A nanobody against the ribonuclease P protein of a Peptococcaceae bacterium

The binder covered a surface of the ribonuclease P protein component made up of beta strands, neighbouring loops and an arginine-rich helix. All structures were modelled, and every outcome below reflects a computed assessment of the interface, not a measured affinity.

Target: MGCFNILKKRRDFRKTYAGGKVVADGHLVIYYKANNLGISRFGFSVSKKVGCAVKRNKVRRILKEICRKNQEKFLNGRDYVIVSRPGIVGKSYQKVSEILLSNLRRLG

Starting nanobody: QVQLVESGGGSVQAGGSLRLSCAASGVTGSILDMGWFRQAPGKQREFVAAINFDIDFTYYADSVKGRFTITRDNAKNTMYLQMDSLKPEDTAVYYCNALILSRSGRVGNYWGQGTQVTVSS

The two are predicted to dock like this:
């Protein structure tokens, strides 16, 4: 059980969006970029089309927990920003986990 | 076929304003991001501003923050760059860029032809 590092600064989100790689489907977009920190950091954003702030915060918490429990499946030394798309609405934790982990197979 | 068409470039005196537009056509999937890059003679292409379409999140290079504003037209696949307080250092060819998720699930990276912005003293 290792440390789970959150991407907090708006400038780091910007750098990940602007200069990184992308995998996506109808549910999620994963932006990621190498960093020089020797650790991976995770940022989360949720589309306004998912719903109200309560629903968006719930989705954010689910994604955060999935990433925390599955850190070994991510490439190390990367900043990740995970953006939820409207297709995520109404899905269980298990289904969201399957979707997210499926996208990780396309990381390069 | 996806095409990005820029408009609104031109010449202006320092302190002036210009508004660039970029229209995307031929899009059969989802636009993830649209943005602007620029390239001055003898320099590498650099990021200027972008908008993430899923979260309506705008972000800017430090050199233009507070002077440039990016917006989009929700009814069209069009974005705008309002450029205020222009400086000679802003002189460049400005390129529209889009990241588009196709219906087949691939993310494509598309570029416009560019529009010249010239700011004179």
């Amino acid at each position: 059980m290792g440390c789970f590092n959150i991407l907090k600064k708006r400038r780091d989100f910007r750098k990940t969006y602007a200069g990184g790689k992308v995998v996506a489907d109808g549910h999620l977009v994963i932006y990621y970029k190498a960093n020089n920190l020797g650790i991976s950091r995770f940022g989360f954003s949720v589309s306004k089309k998912v719903g109200c702030a309560v629903k968006r915060n719930k989705v954010r918490r689910i994604l955060k927990e999935i990433c925390r429990k599955n850190q070994e499946k991510f490439l190390n030394g990367r900043d990740y920003v995970i953006v939820s798309r409207p297709g995520i609405v109404g899905k269980s934790y298990q289904k969201v986990s399957e979707i997210l982990l499926s996208n990780l197979r396309r990381l390069g | 076929q996806v095409q990005l068409v820029e408009s609104g470039g031109g010449s202006v005196q320092a302190g002036g304003s210009l508004r660039l537009s970029c229209a995307a056509s031929g899009v059969t999937g989802s636009i993830l991001d649209m943005g602007w890059f620029r390239q001055a003679p003898g320099k590498q292409r650099e990021f200027v501003a972008a908008i993430n379409f899923d979260i309506d999140f705008t972000y800017y290079a430090d050199s233009v923050k507070g002077r440039f504003t990016i917006t989009r037209d929700n009814a069209k696949n069009t974005m705008y760059l309002q450029m205020d307080s222009l400086k000679p250092e802003d002189t460049a060819v400005y390129y529209c860029n889009a990241l588009i998720l196709s219906r087949s699930g691939r993310v494509g990276n598309y570029w416009g032809q560019g529009t010249q912005v010239t700011v004179s003293s």

Residues are numbered sequentially along each chain, not by an antibody scheme. In the starting model, CDR1 lay against target Val29, Tyr31 and Arg85. CDR2 stretched from target Arg85 across Ser45 to Ser47 and on to the helix bearing Arg10, Arg14, Tyr17 and Ala18, while CDR3 rested on target Val22, Ala24 and Asp25. Every mutation was made in the binder, and each variant was built on and compared with the reference, the best design up to that point.

1. Introduced together, S30H, I55V and F57W were a setback for predicted binding. In the reference, Ser30 hydrogen-bonded to target Arg85, Ile55 packed against target Ser45 and Val46, and Phe57 lay on target Arg10 and Tyr17. The variant could not be placed reliably, and the loss could not be traced to any one mutation.

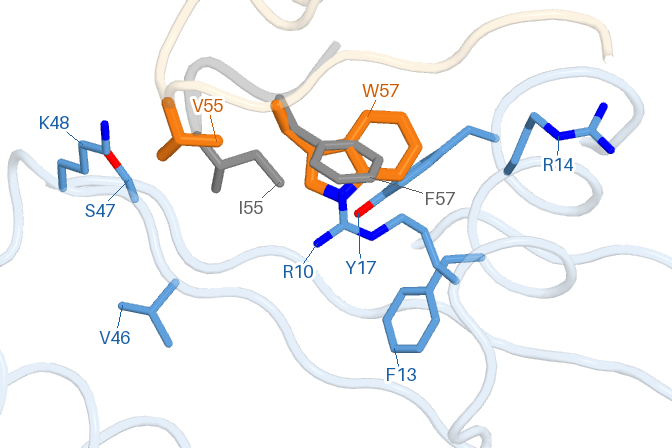
F57W and I55V laid onto the reference pose near target Arg10, Tyr17 and Val46, with old side chains in gray, new ones in orange and target residues in blue. In every panel, a dashed line is a polar contact in that particular model; the text follows the consensus of the predictions, so the two can differ.

2. Carrying V107I, the binder was predicted to attach less firmly. Val107 in CDR3 had packed against target Val22. Isoleucine is only a methylene larger, so the fit there may have been snug, but the model gave no dependable pose to confirm this.

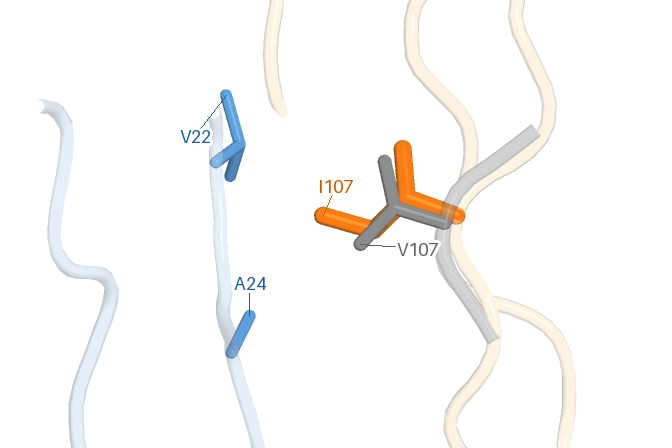
V107I laid onto the reference pose beside target Val22 and Ala24.

3. The D33Y variant gained a great deal of predicted affinity. Asp33 in CDR1 had hydrogen-bonded to and packed against target Tyr31, whereas Tyr33 reached target Tyr17 and Ala18. It displaced binder Phe57 from the former and binder Tyr59 from the latter. Covering this largely nonpolar patch with a ring plausibly helped in this background. The variant became the reference.

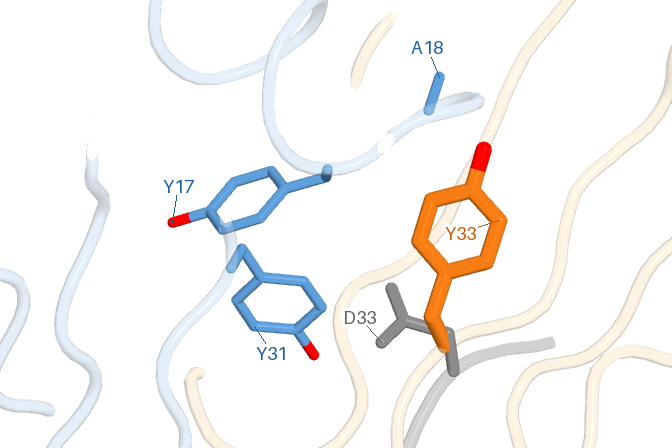
D33Y with target Tyr17, Ala18 and Tyr31.

4. The S30E variant's modelled grip was about as tight as before. The hydrogen bond from Ser30 to target Arg85 became a salt bridge, a pairing that may gain little when the charges must give up water to form it. The reference kept Ser30.

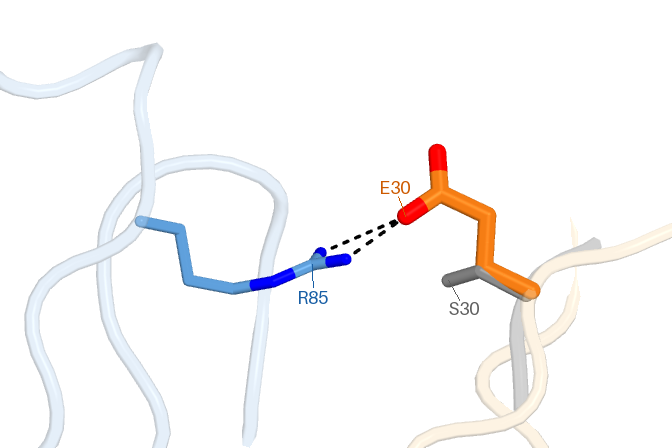
S30E beside target Arg85.

5. S30K was a severe setback for predicted binding. Where Ser30 had hydrogen-bonded to target Arg85, lysine presumably brought like charges together, although no credible pose emerged. The contrast with glutamate supported that reading, and the mutation was dropped.

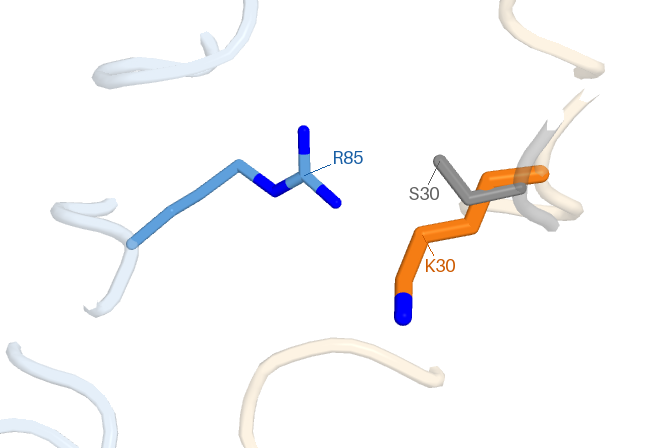
S30K and target Arg85.

6. With D54Y, the binder was expected to attach far less firmly. Asp54 in CDR2 had packed against target Arg85, formed a salt bridge with it and made a backbone hydrogen bond to target Ser47. Tyrosine removed the charge and added bulk, and the complex could no longer be modelled with confidence.

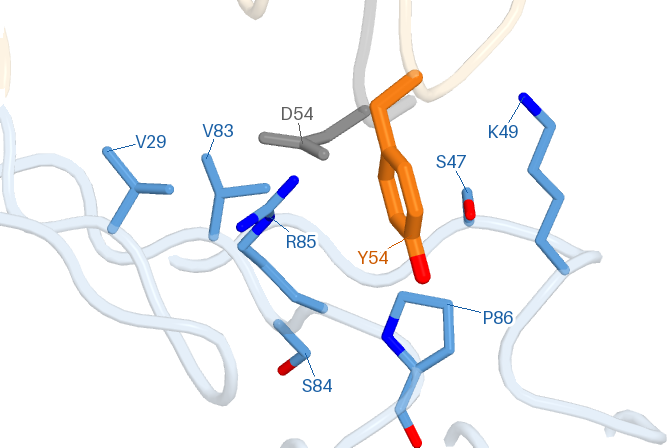
D54Y laid onto the reference pose among target Val29, Ser47, Val83 and Arg85.

7. The variant combining N52M, D54Y and L99E lost much of its predicted affinity. Asn52 had hydrogen-bonded to target Tyr31, and Leu99 had only grazed target Tyr17, Val22 and Tyr31. The pose was again uncertain. Since D54Y had been very damaging alone, little could be learned about the other two mutations.

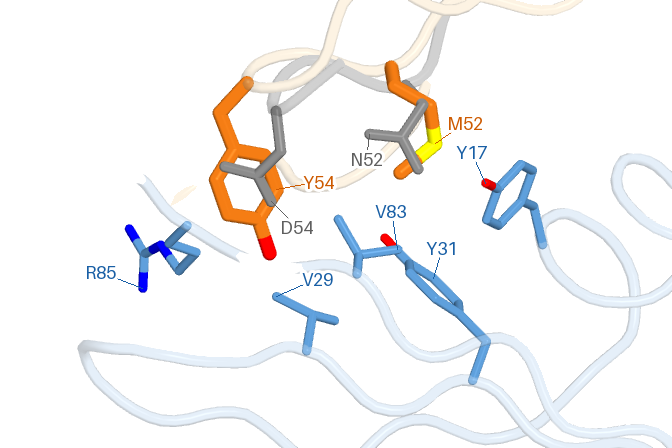
D54Y and N52M near target Tyr17, Val29, Tyr31 and Arg85.

8. The Y59H variant's computed grip was essentially unchanged. Tyr59 in CDR2 had packed against target Arg10, Arg14 and Tyr17. His59 kept Arg14 and Tyr17, while the backbone hydrogen bond from binder Thr58 to target Arg10 disappeared. A smaller ring apparently sufficed, but Tyr59 stayed in the reference.

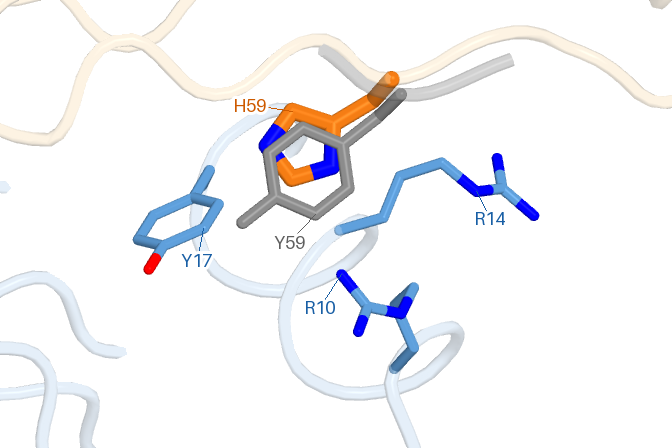
Y59H against target Arg10, Arg14 and Tyr17.

9. Introduced together, S30T, L32H and T58V were a major setback for predicted binding. Thr30 lost the hydrogen bond to target Arg85, and His32 bonded to that arginine instead of packing on target Val29 as leucine had. Val58 lost the backbone bond to target Arg10. Binder Asp54 gained a hydrogen bond to target Tyr31 but lost its bond to Ser47 and its packing on Arg85, and binder Ile55 left target Ser45. The mutations seemed collectively to have unseated CDR2.

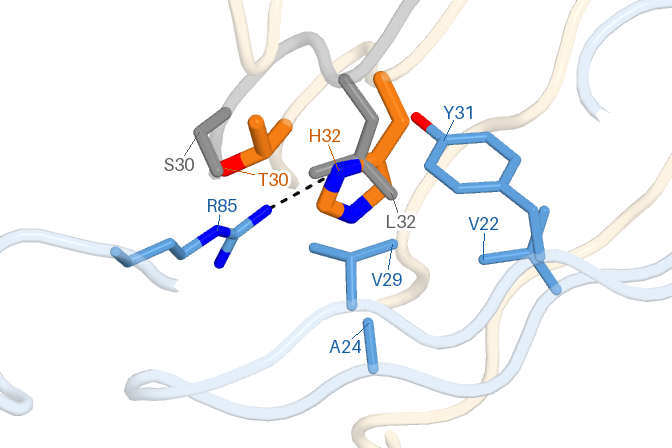
L32H and S30T near target Val29, Tyr31 and Arg85.

10. Carrying S30Y, Y33N and L99N, the binder was modelled as attaching less firmly. Tyr30 packed on target Arg85 in place of the serine's hydrogen bond, Asn33 traded target Tyr17 and Ala18 for a hydrogen bond to Tyr31, and Asn99 packed on target Val22. Binder Asp62 gained a salt bridge to target Arg14 and binder Val107 reached target Val23, while binder Thr58 lost its bond to target Arg10. The new contacts evidently did not compensate, though no single mutation could be blamed.

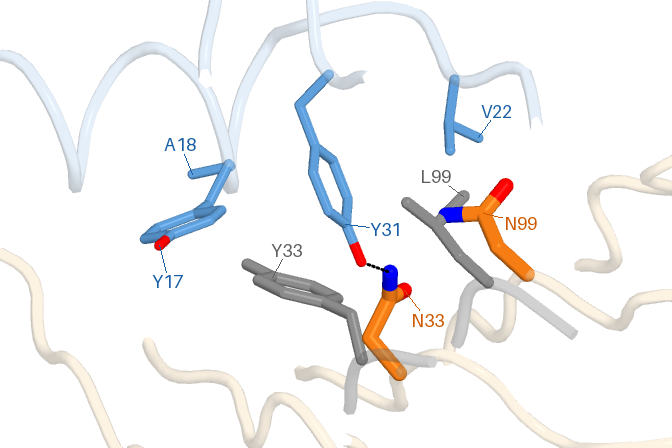
Y33N and L99N with target Tyr17, Ala18, Val22 and Tyr31.

11. The L99R variant gained predicted affinity. Leu99 in CDR3 had hardly reached the target, but Arg99 hydrogen-bonded to the backbone of target Tyr17, Ala18 and Gly20. Carbonyl groups left exposed at the end of a helix are good partners for a guanidinium group, which probably explained why a positive charge suited this spot on a basic protein. This variant, with Tyr33 and Arg99, became the reference.

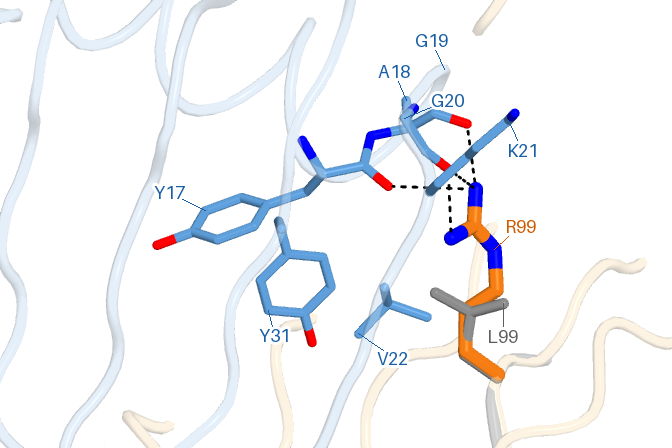
L99R beside target Tyr17, Ala18, Gly20 and Val22.

12. With D54G, I55L and R99Q, the predicted grip was far looser than before. The mutations removed the carboxylate paired with target Arg85, reshaped the side chain on target Ser45 and replaced the arginine that bound the helix end. No trustworthy pose remained, and their separate costs were unknown.

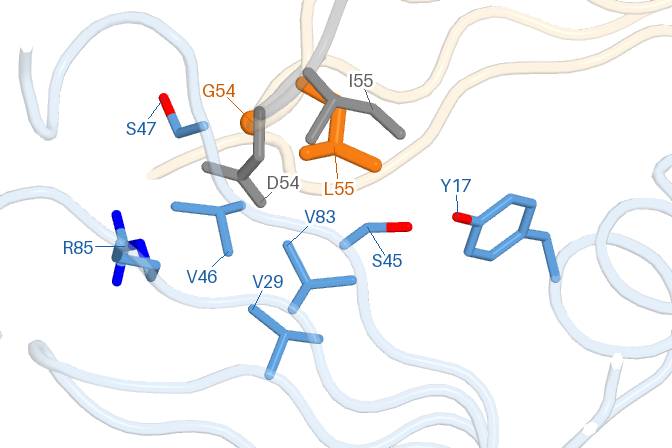
I55L and D54G near target Ser45, Ser47, Val83 and Arg85.

13. Y33V was roughly neutral for predicted binding. Val33 packed on target Tyr31 instead of Tyr17 and Ala18. Binder Asn52 gained a hydrogen bond to target Tyr31, and binder Val107 lost contact with target Ala24. With Arg99 now engaging the helix end, the large ring may have become dispensable. The reference retained Tyr33.

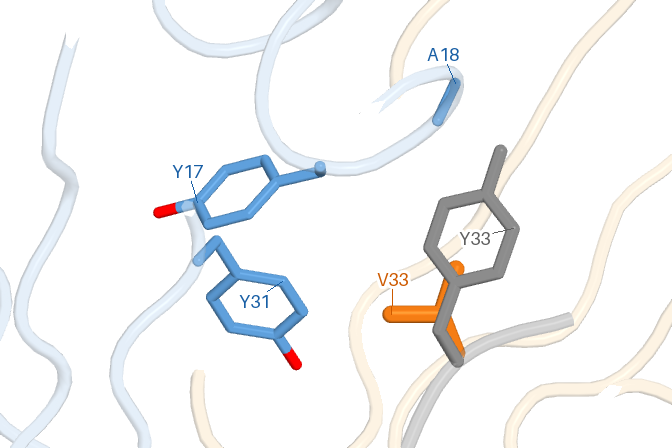
Y33V with target Tyr17, Ala18 and Tyr31.

14. Carrying D54L, the binder was predicted to hold on far less firmly. Leu54 kept the backbone bond to target Ser47 and packed on target Val29 and Val83, but gave up Arg85. Binder Phe47, Leu101 and Val107 also lost contact with target Ala18, Asp25 and Ala24, respectively. Together with D54Y, this suggested that nonpolar packing could not replace the salt bridge.

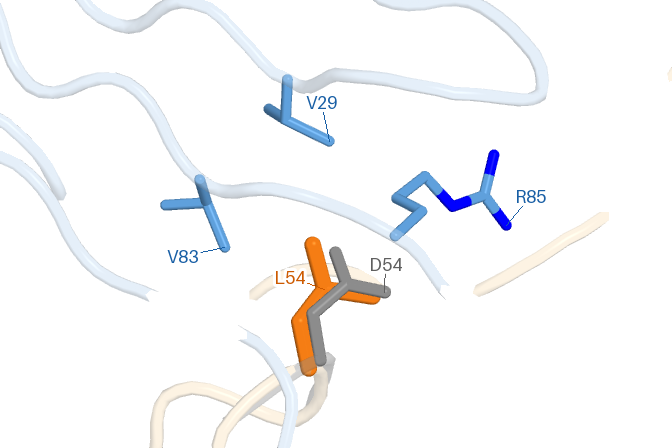
D54L among target Val29, Val83 and Arg85.

15. The variant with I55W, Y59M and L101M suffered a large loss of predicted affinity. Trp55 left target Ser45, spread over Ser47, Lys49 and Ser84 to Pro86, and hydrogen-bonded to the Ser84 backbone. Met59 lost target Arg10, while Met101 kept the leucine's contacts. Binder Tyr33 and Asp54 picked up target Tyr31 and Pro86, respectively, but Asp54 lost its bond to target Ser47 and its packing on Arg85, and binder Arg72 came close to the like-charged target Lys49. These disturbances may have outweighed the added packing, though no mutation was tested alone.

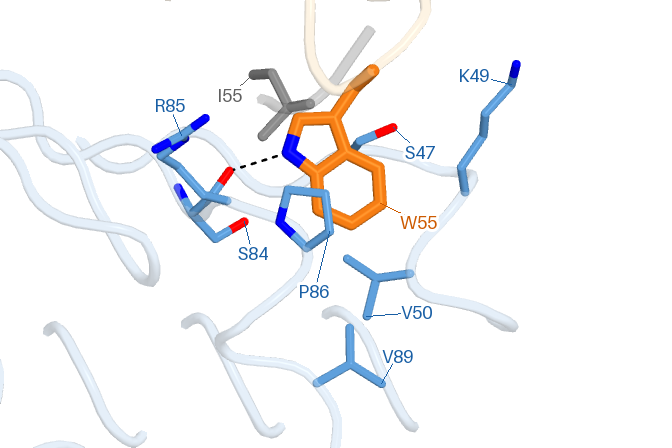
I55W near target Ser47, Lys49, Ser84, Arg85 and Pro86, with the reference binder laid onto the variant's pose.

16. With S30E, Y33D and G105N, the modelled grip was tighter than before. Glu30 formed a salt bridge with target Arg85, and the restored Asp33 hydrogen-bonded to target Tyr31, as did binder Asn52. Asn105 in CDR3 kept the glycine's backbone bond to target Arg106 and added packing on target Asp25. With the Tyr33 ring gone, binder Phe57 and Tyr59 regained target Tyr17 and Ala18, respectively. Binder Phe37 and Arg99 lost their contacts with target Ala18, and Tyr59 left target Arg10. S30E had been neutral in an earlier background, and the gain could not be assigned to one mutation. All three were kept.

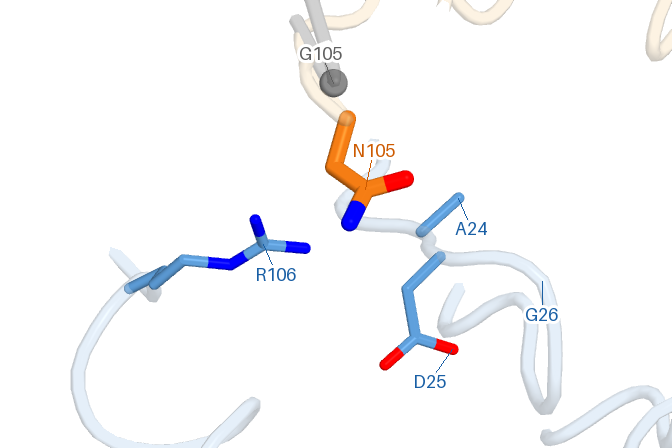
G105N beside target Ala24, Asp25, Gly26 and Arg106.

This last variant was the best overall. It differed from the start by S30E, L99R and G105N, had a confidently modelled interface and was predicted to bind far better.

Final nanobody: QVQLVESGGGSVQAGGSLRLSCAASGVTGEILDMGWFRQAPGKQREFVAAINFDIDFTYYADSVKGRFTITRDNAKNTMYLQMDSLKPEDTAVYYCNARILSRSNRVGNYWGQGTQVTVSS

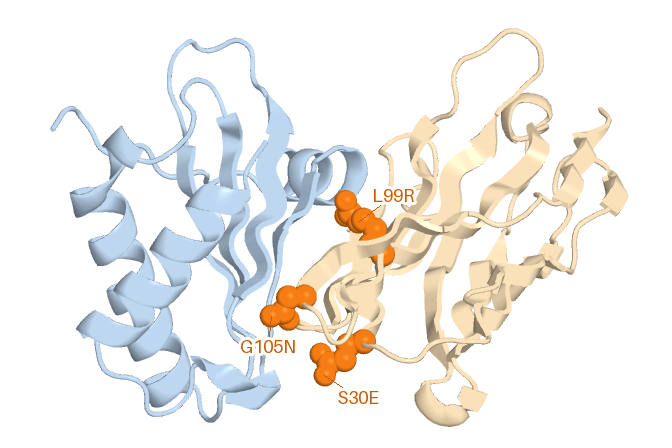
The final complex, with the target in pale blue, the binder in pale orange and side chains that differ from the start as orange spheres.

The predictions favored a binder that met target Arg85 with aspartate at position 54, supported by serine or glutamate at 30, and that reached the target backbone around Tyr17 and Gly20 with arginine at 99. Rings at 57 and 59 covered the target's helix, with histidine tolerated at 59. Leu32, Ile55, Leu101 and Val107 supplied compact nonpolar packing, and Asn105 added contact with target Asp25. Position 33 depended on context: tyrosine helped greatly before Arg99 was present, valine matched it afterwards, and the best design used aspartate, which joined Asn52 in bonding to target Tyr31. The predictions disfavored lysine at 30, uncharged replacements at 54 and even a slightly larger side chain at 107. Every variant that altered Leu32 or Ile55 also fared worse, though always with other mutations present.